# Designing a minibinder for a single-stranded DNA-binding protein

The target is a single-stranded DNA-binding protein from Eubacteriales.

Target sequence: MNTVNLIGRLTKDPDISFININGESKKIAKYVLAVDRMGSKEADFILCSVIDKGAEWIENNIKKASRIGIVGSIHTSTYEKNGVSVIKTEIKVKEQYFA

Starting minibinder: DVDDEEAYFEQFKAIAREAFDDPEDLERFLALLRIARDRFKIYGNEVGFNDDGGRTAYVQLNVLHAGDEEDEEIRRIIDAIVDVLAEVRRRRRQ

All structures and binding outcomes here are computational predictions, and none comes from an assay.

1. Problem: What does the binder replacement E5W do to target engagement? Solution: Predicted engagement stays about the same, so the starting design remains the running best. In the first helix, E5 forms a salt bridge with the target's K12. Tryptophan gives that up and lies against target residues T11, K12 and V32, perhaps trading charge pairing for an equally useful nonpolar surface.

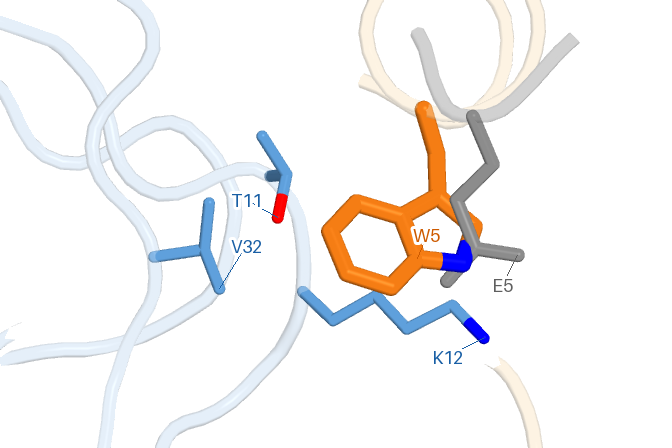
E5W near T11, K12 and V32, with the old side chain in gray, the new one in orange and target residues in blue. Here and below, any dashes link polar atoms that lie close in one sampled model; the discussion ignores those that don't recur across predictions.

2. Problem: If the running best acquires L64Y+E69A, which way does binding move? Solution: Probably nowhere, and the pair is left behind. Both positions sit in a binder loop. Tyrosine touches the target's K30 and L47 just as leucine does, while alanine loses E69's salt bridge to the target's K88 at no apparent net cost.

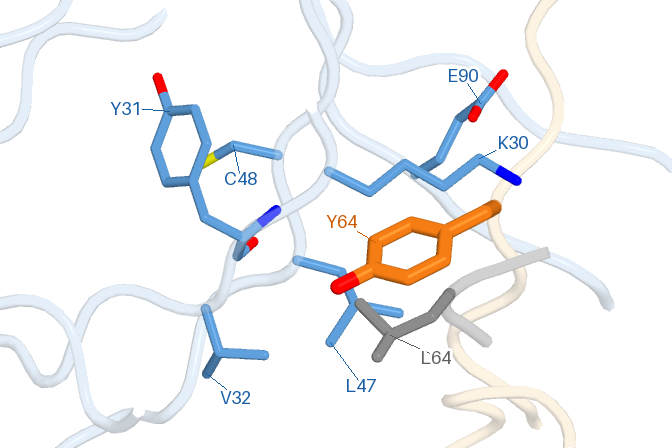
L64Y among target residues including K30, Y31, V32 and L47.

3. Problem: How does L61F+R90K affect the interaction? Solution: It is predicted to hold, and the running best stands. In the binder's second strand, L61 makes backbone hydrogen bonds with the target's I87 and T89. Phenylalanine keeps the I87 bond, loses the T89 bond and leans against the target's V86. Position 90, in the third helix, has no lasting target contact with either side chain.

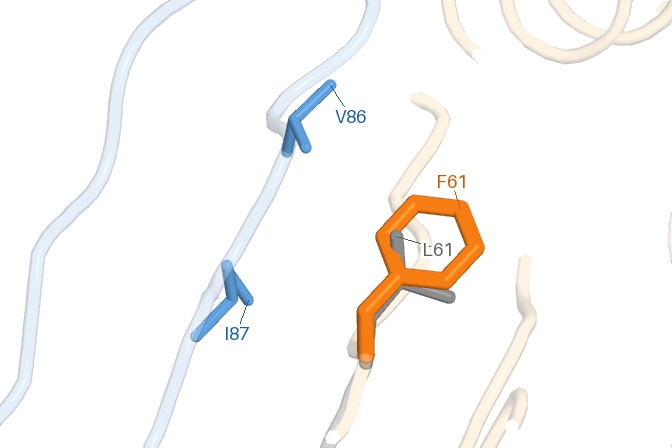
L61F beside the target's V86 and I87.

4. Problem: What follows for engagement from V59E? Solution: Predicted engagement is far weaker, and the candidate is dropped. V59, in the second strand, pairs its backbone with the target's S85 and I87 and rests its side chain on V86. With glutamate, no reliable bound arrangement emerges. A plausible reason is that a charge replaces a branched, strand-favoring residue at a hydrophobic contact.

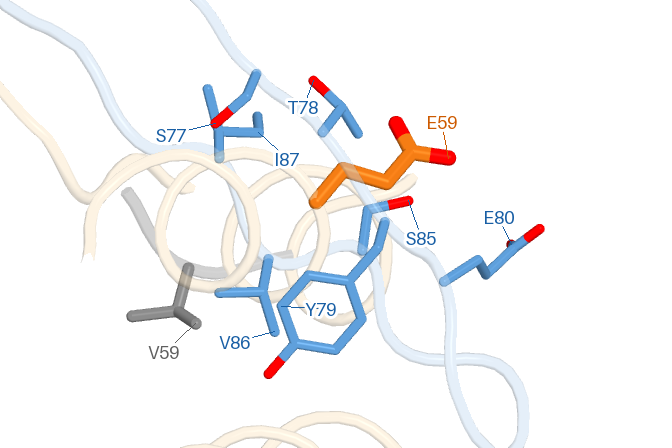
V59E, with the variant overlaid on the earlier design's pose, near target residues including S85, V86 and I87.

5. Problem: Where does binding go with Y8Q? Solution: It most likely stays flat, so Y8 remains. Tyrosine and glutamine both reach from the first helix to the target's F45, suggesting that this contact does not require an aromatic partner.

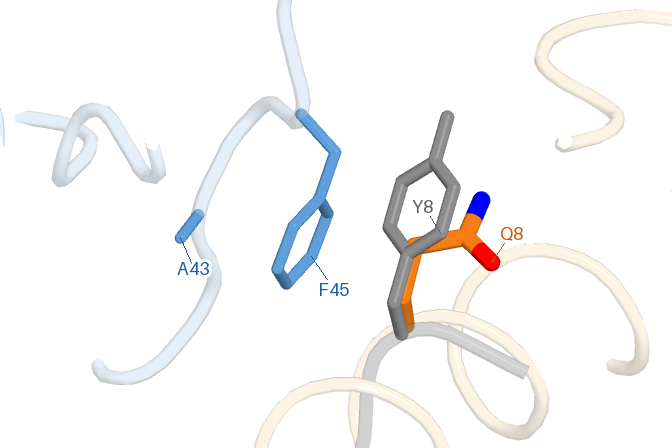
Y8Q near the target's A43 and F45.

6. Problem: What does E69R do to the interaction? Solution: Nothing notable is predicted, and the replacement is not kept. Reversing this loop charge removes the salt bridge to the target's K88, and arginine finds no steady partner. Together with the earlier alanine, this suggests the bridge contributes little.

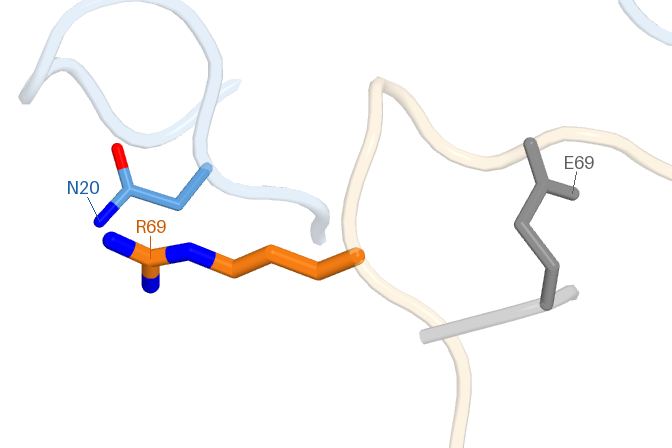
E69R near the target's N20, with the old binder overlaid on the new pose.

7. Problem: What is the consequence of L61M+A86E for engagement? Solution: Probably no change, so neither is carried forward. Methionine preserves the strand's backbone bonds to the target's I87 and T89. In the third helix, glutamate settles against the target's N82 and V84, which alanine only grazes, but the pair brings no predicted benefit.

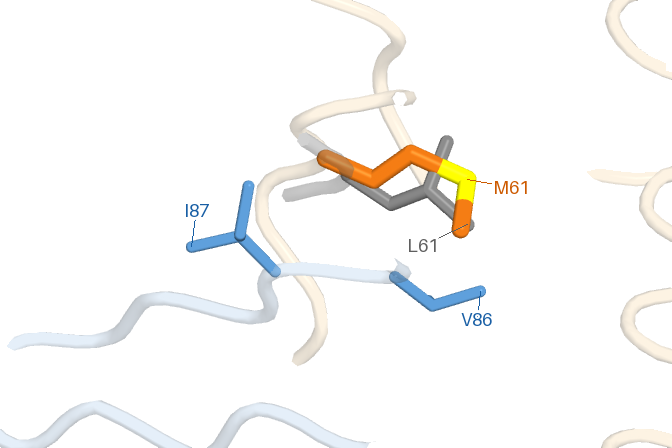
L61M beside the target's V86 and I87.

8. Problem: If the running best takes on D79S, which way does binding move? Solution: Probably nowhere, and D79 stays. This third-helix aspartate forms a salt bridge with the target's K81, whereas the uncharged serine only brushes the lysine. Surface salt bridges often add little because water competes for both charges.

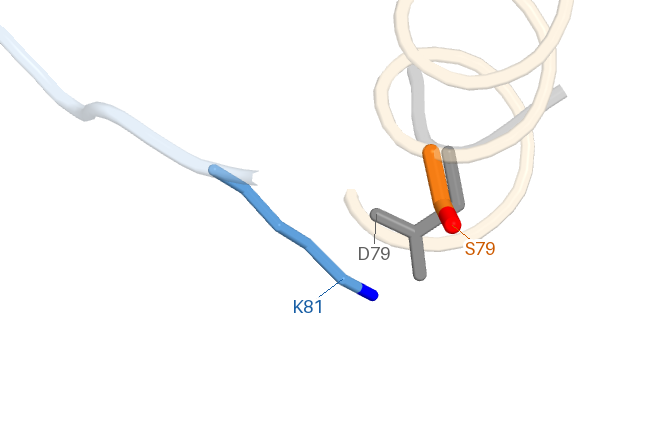
D79S next to the target's K81.

9. Problem: How does D79E affect the interaction? Solution: It is expected to hold, leaving the running best unchanged. Glutamate retains the charge but loses the bridge to the target's K81 and only skims its Y79. The binder's V82 also loses contact with K81. Again, that lysine looks like a dispensable partner.

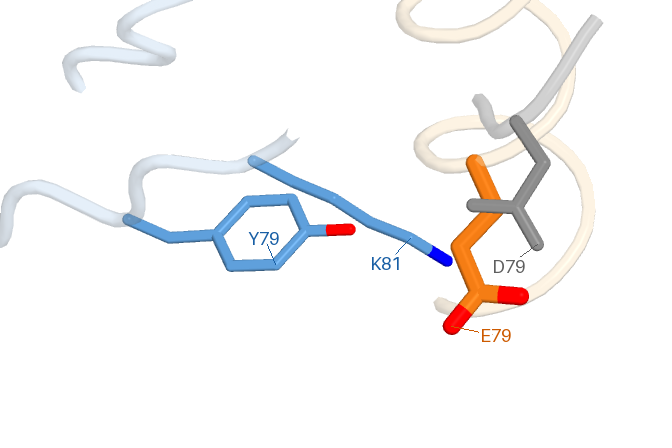
D79E near the target's Y79 and K81.

10. Problem: What does A7L mean for engagement? Solution: Probably stronger engagement, and this candidate becomes the running best. Alanine in the first helix makes no steady target contact, but leucine reaches the target's F45. Covering that ring with a hydrophobic side chain plausibly explains the gain. The binder's K41 may help too, as it now contacts the target's K12, D13 and D15, and its charge conflict with K12 is gone.

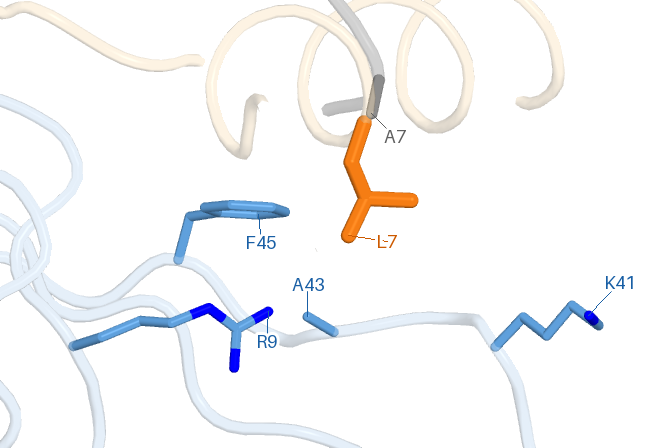
A7L with the target's R9, K41, A43 and F45.

11. Problem: Which way does binding move if the running best acquires Y8M? Solution: Sharply upward, the prediction says, and M8 joins L7 in the running best. Tyrosine touches the target's F45, while methionine touches both F45 and T11. A flexible, nonpolar chain may fit here better than tyrosine or the polar glutamine, though glutamine was tried without L7. Salt bridges also appear from the binder's D3 and E5 to the target's K64 and K12, respectively.

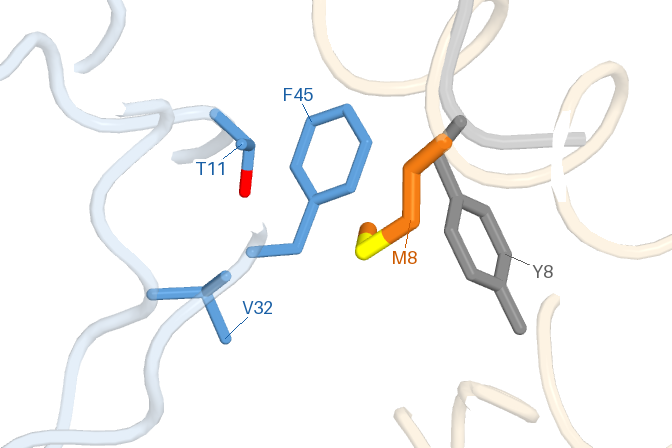
Y8M with the target's T11, V32 and F45.

12. Problem: What does L61F, on its own, do to the interaction? Solution: It is predicted to loosen it greatly, so L61 stays. Phenylalanine keeps the backbone bond to the target's I87 and adds contact with V86, while the binder's L64 loses the target's K30. Similar changes accompanied the neutral L61F+R90K candidate, so the contacts do not explain the drop. Tolerance for the ring may depend on the rest of the binder.

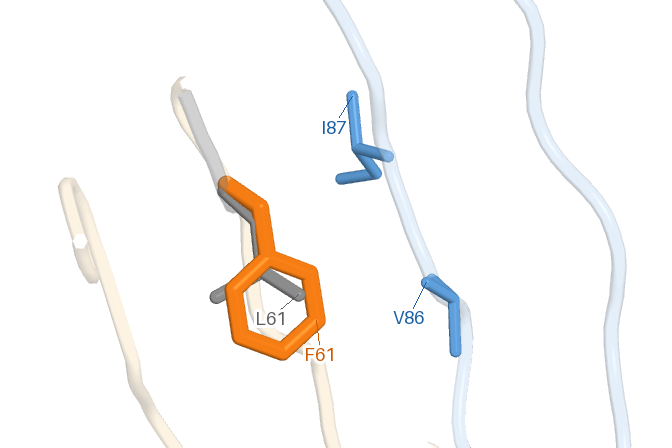
L61F next to the target's V86 and I87.

13. Problem: What is the consequence of D4Y+N62M for engagement? Solution: Probably stronger engagement, and both enter the running best. In the first helix, tyrosine gives up aspartate's salt bridge to the target's R9 but spreads across R9, T11, A34, D36 and F45, hydrogen bonding to D36. In the second strand, methionine trades asparagine's bond to the target's F45 backbone for contact with V32, F45 and I46, while still touching L47. Both cover more surface, and this candidate cannot divide the credit.

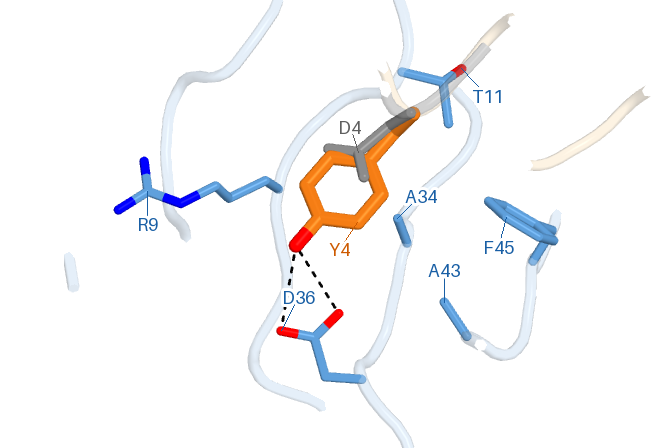
D4Y among target residues including R9, T11, A34, D36 and F45.

14. Problem: Where does binding go with E10R? Solution: It most likely stays flat, and E10 is retained. Neither glutamate nor arginine at this first-helix position makes lasting contact with the target, which probably explains why reversing the charge matters so little.

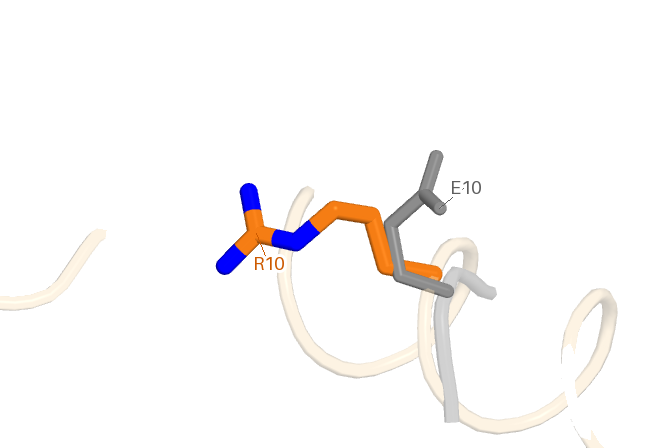
E10R, with no target residue close enough to be drawn.

15. Problem: How does A57K affect the interaction? Solution: It loosens greatly in the prediction, and the candidate is discarded. In the second strand, A57 makes backbone bonds to the target's G83 and S85 and touches V84. Lysine keeps S85 and V84 but loses the G83 bond, and the binder's R89 also parts from G83. The long, charged side chain may disturb this end of the strand pairing.

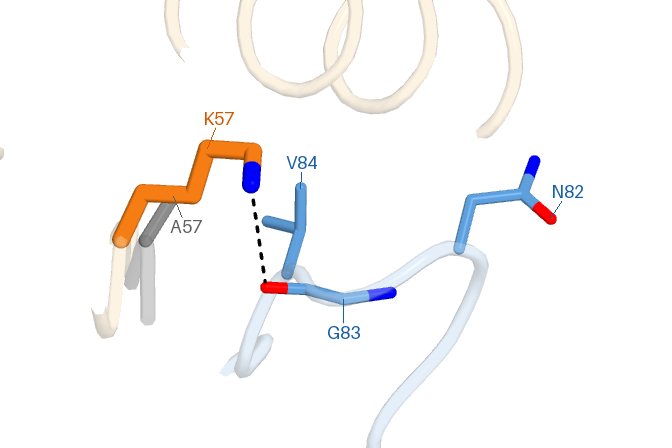
A57K beside the target's N82, G83 and V84.

16. Problem: What follows for engagement from L61Q? Solution: Probably far weaker engagement, so leucine stays. Glutamine loses the backbone bond to the target's I87 and touches K88 instead. The binder shifts, separating its A57 from the target's G83 and V84, and its Y4 from F45. A polar side chain seems to unsettle the strand pairing, although the phenylalanine result shows that being hydrophobic is not always enough.

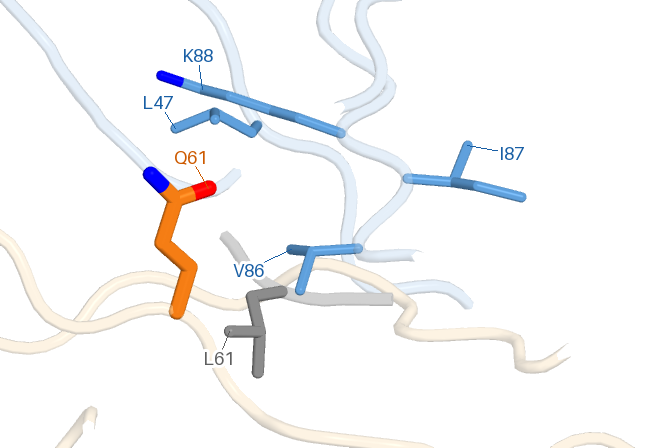
L61Q near the target's L47, V86, I87 and K88.

17. Problem: If the running best acquires M62S, which way does binding move? Solution: Probably nowhere, and M62 is kept. Serine still touches the target's L47 but gives up V32, F45 and I46. Methionine's broad contact therefore looks optional, which suggests that Y4 supplies much of the gain from D4Y+N62M.

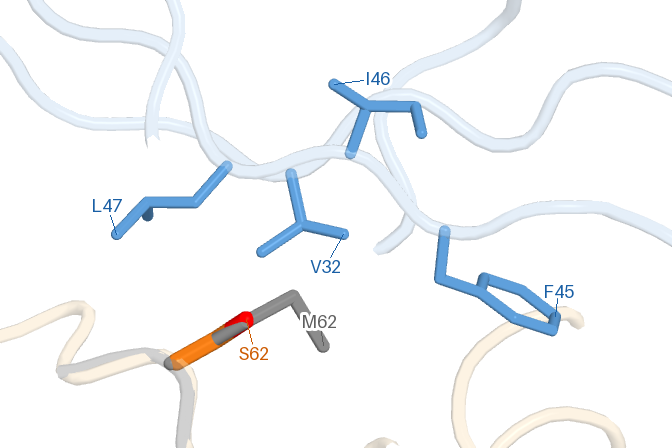
M62S with the target's V32, F45, I46 and L47.

18. Problem: What does L64A do to the interaction? Solution: It is predicted to loosen it, so the running best stands. From its loop, L64 now touches the target's K12, K30 and Y31, while alanine reaches only K30. The binder's D3 and E5 also lose their salt bridges. Since tyrosine was tolerated in an earlier pair, side-chain bulk may be what this position needs.

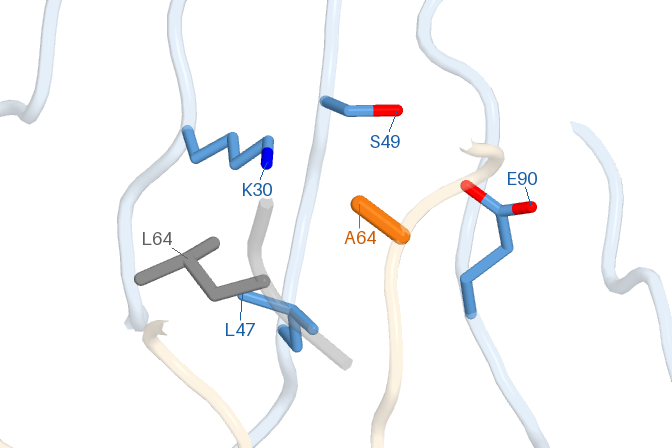
L64A near the target's K30, L47, S49 and E90, with the old binder overlaid on the new pose.

19. Problem: What does E5H mean for engagement? Solution: Probably no change, and E5 remains. Histidine keeps contact with the target's T11 and K12 but lacks the salt bridge to K12. As with tryptophan, lying against these residues seems to be sufficient.

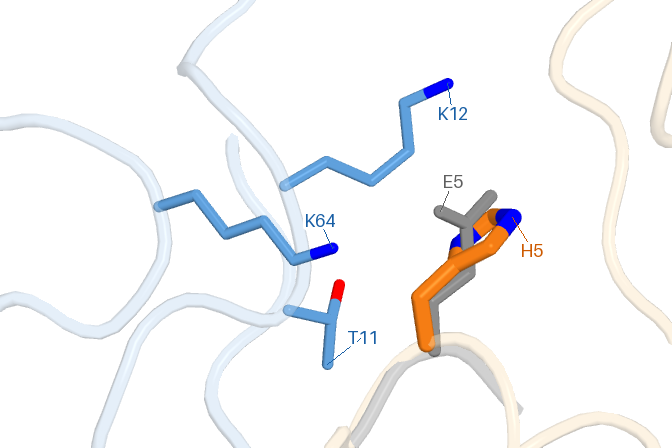
E5H near the target's T11, K12 and K64.

The best design overall carries D4Y+A7L+Y8M+N62M. It is predicted to bind far better than the start, with a confidently modelled interface.

Final minibinder: DVDYEELMFEQFKAIAREAFDDPEDLERFLALLRIARDRFKIYGNEVGFNDDGGRTAYVQLMVLHAGDEEDEEIRRIIDAIVDVLAEVRRRRRQ

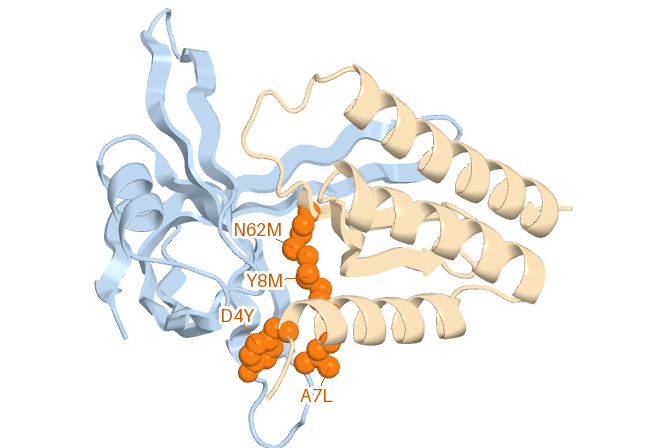
The final complex, with the target in pale blue, the binder in pale orange and side chains that differ from the start as orange spheres.

The predictions favor a binder that holds this target in two main places. One is the pairing of its second strand with the target's G83 to I87 stretch. This favors a small alanine at binder position 57, a branched, nonpolar valine at 59 and leucine at 61. Lysine at 57, glutamate at 59 and glutamine at 61 are best avoided, as is phenylalanine at 61 in the improved binder.

The other is the surface around the target's F45 and T11, where the predicted gains cluster. It favors hydrophobic leucine and methionine at binder positions 7 and 8, and probably tyrosine at 4, whose ring covers surface while offering a hydrogen bond. Position 64 prefers a sizeable side chain near the target's K30 over alanine, whereas 62 accepts either methionine or serine. Changing the charged residues at binder positions 5, 10, 69 and 79 makes little predicted difference, so intact strand pairing and well-fitted nonpolar contact deserve priority over those surface charges.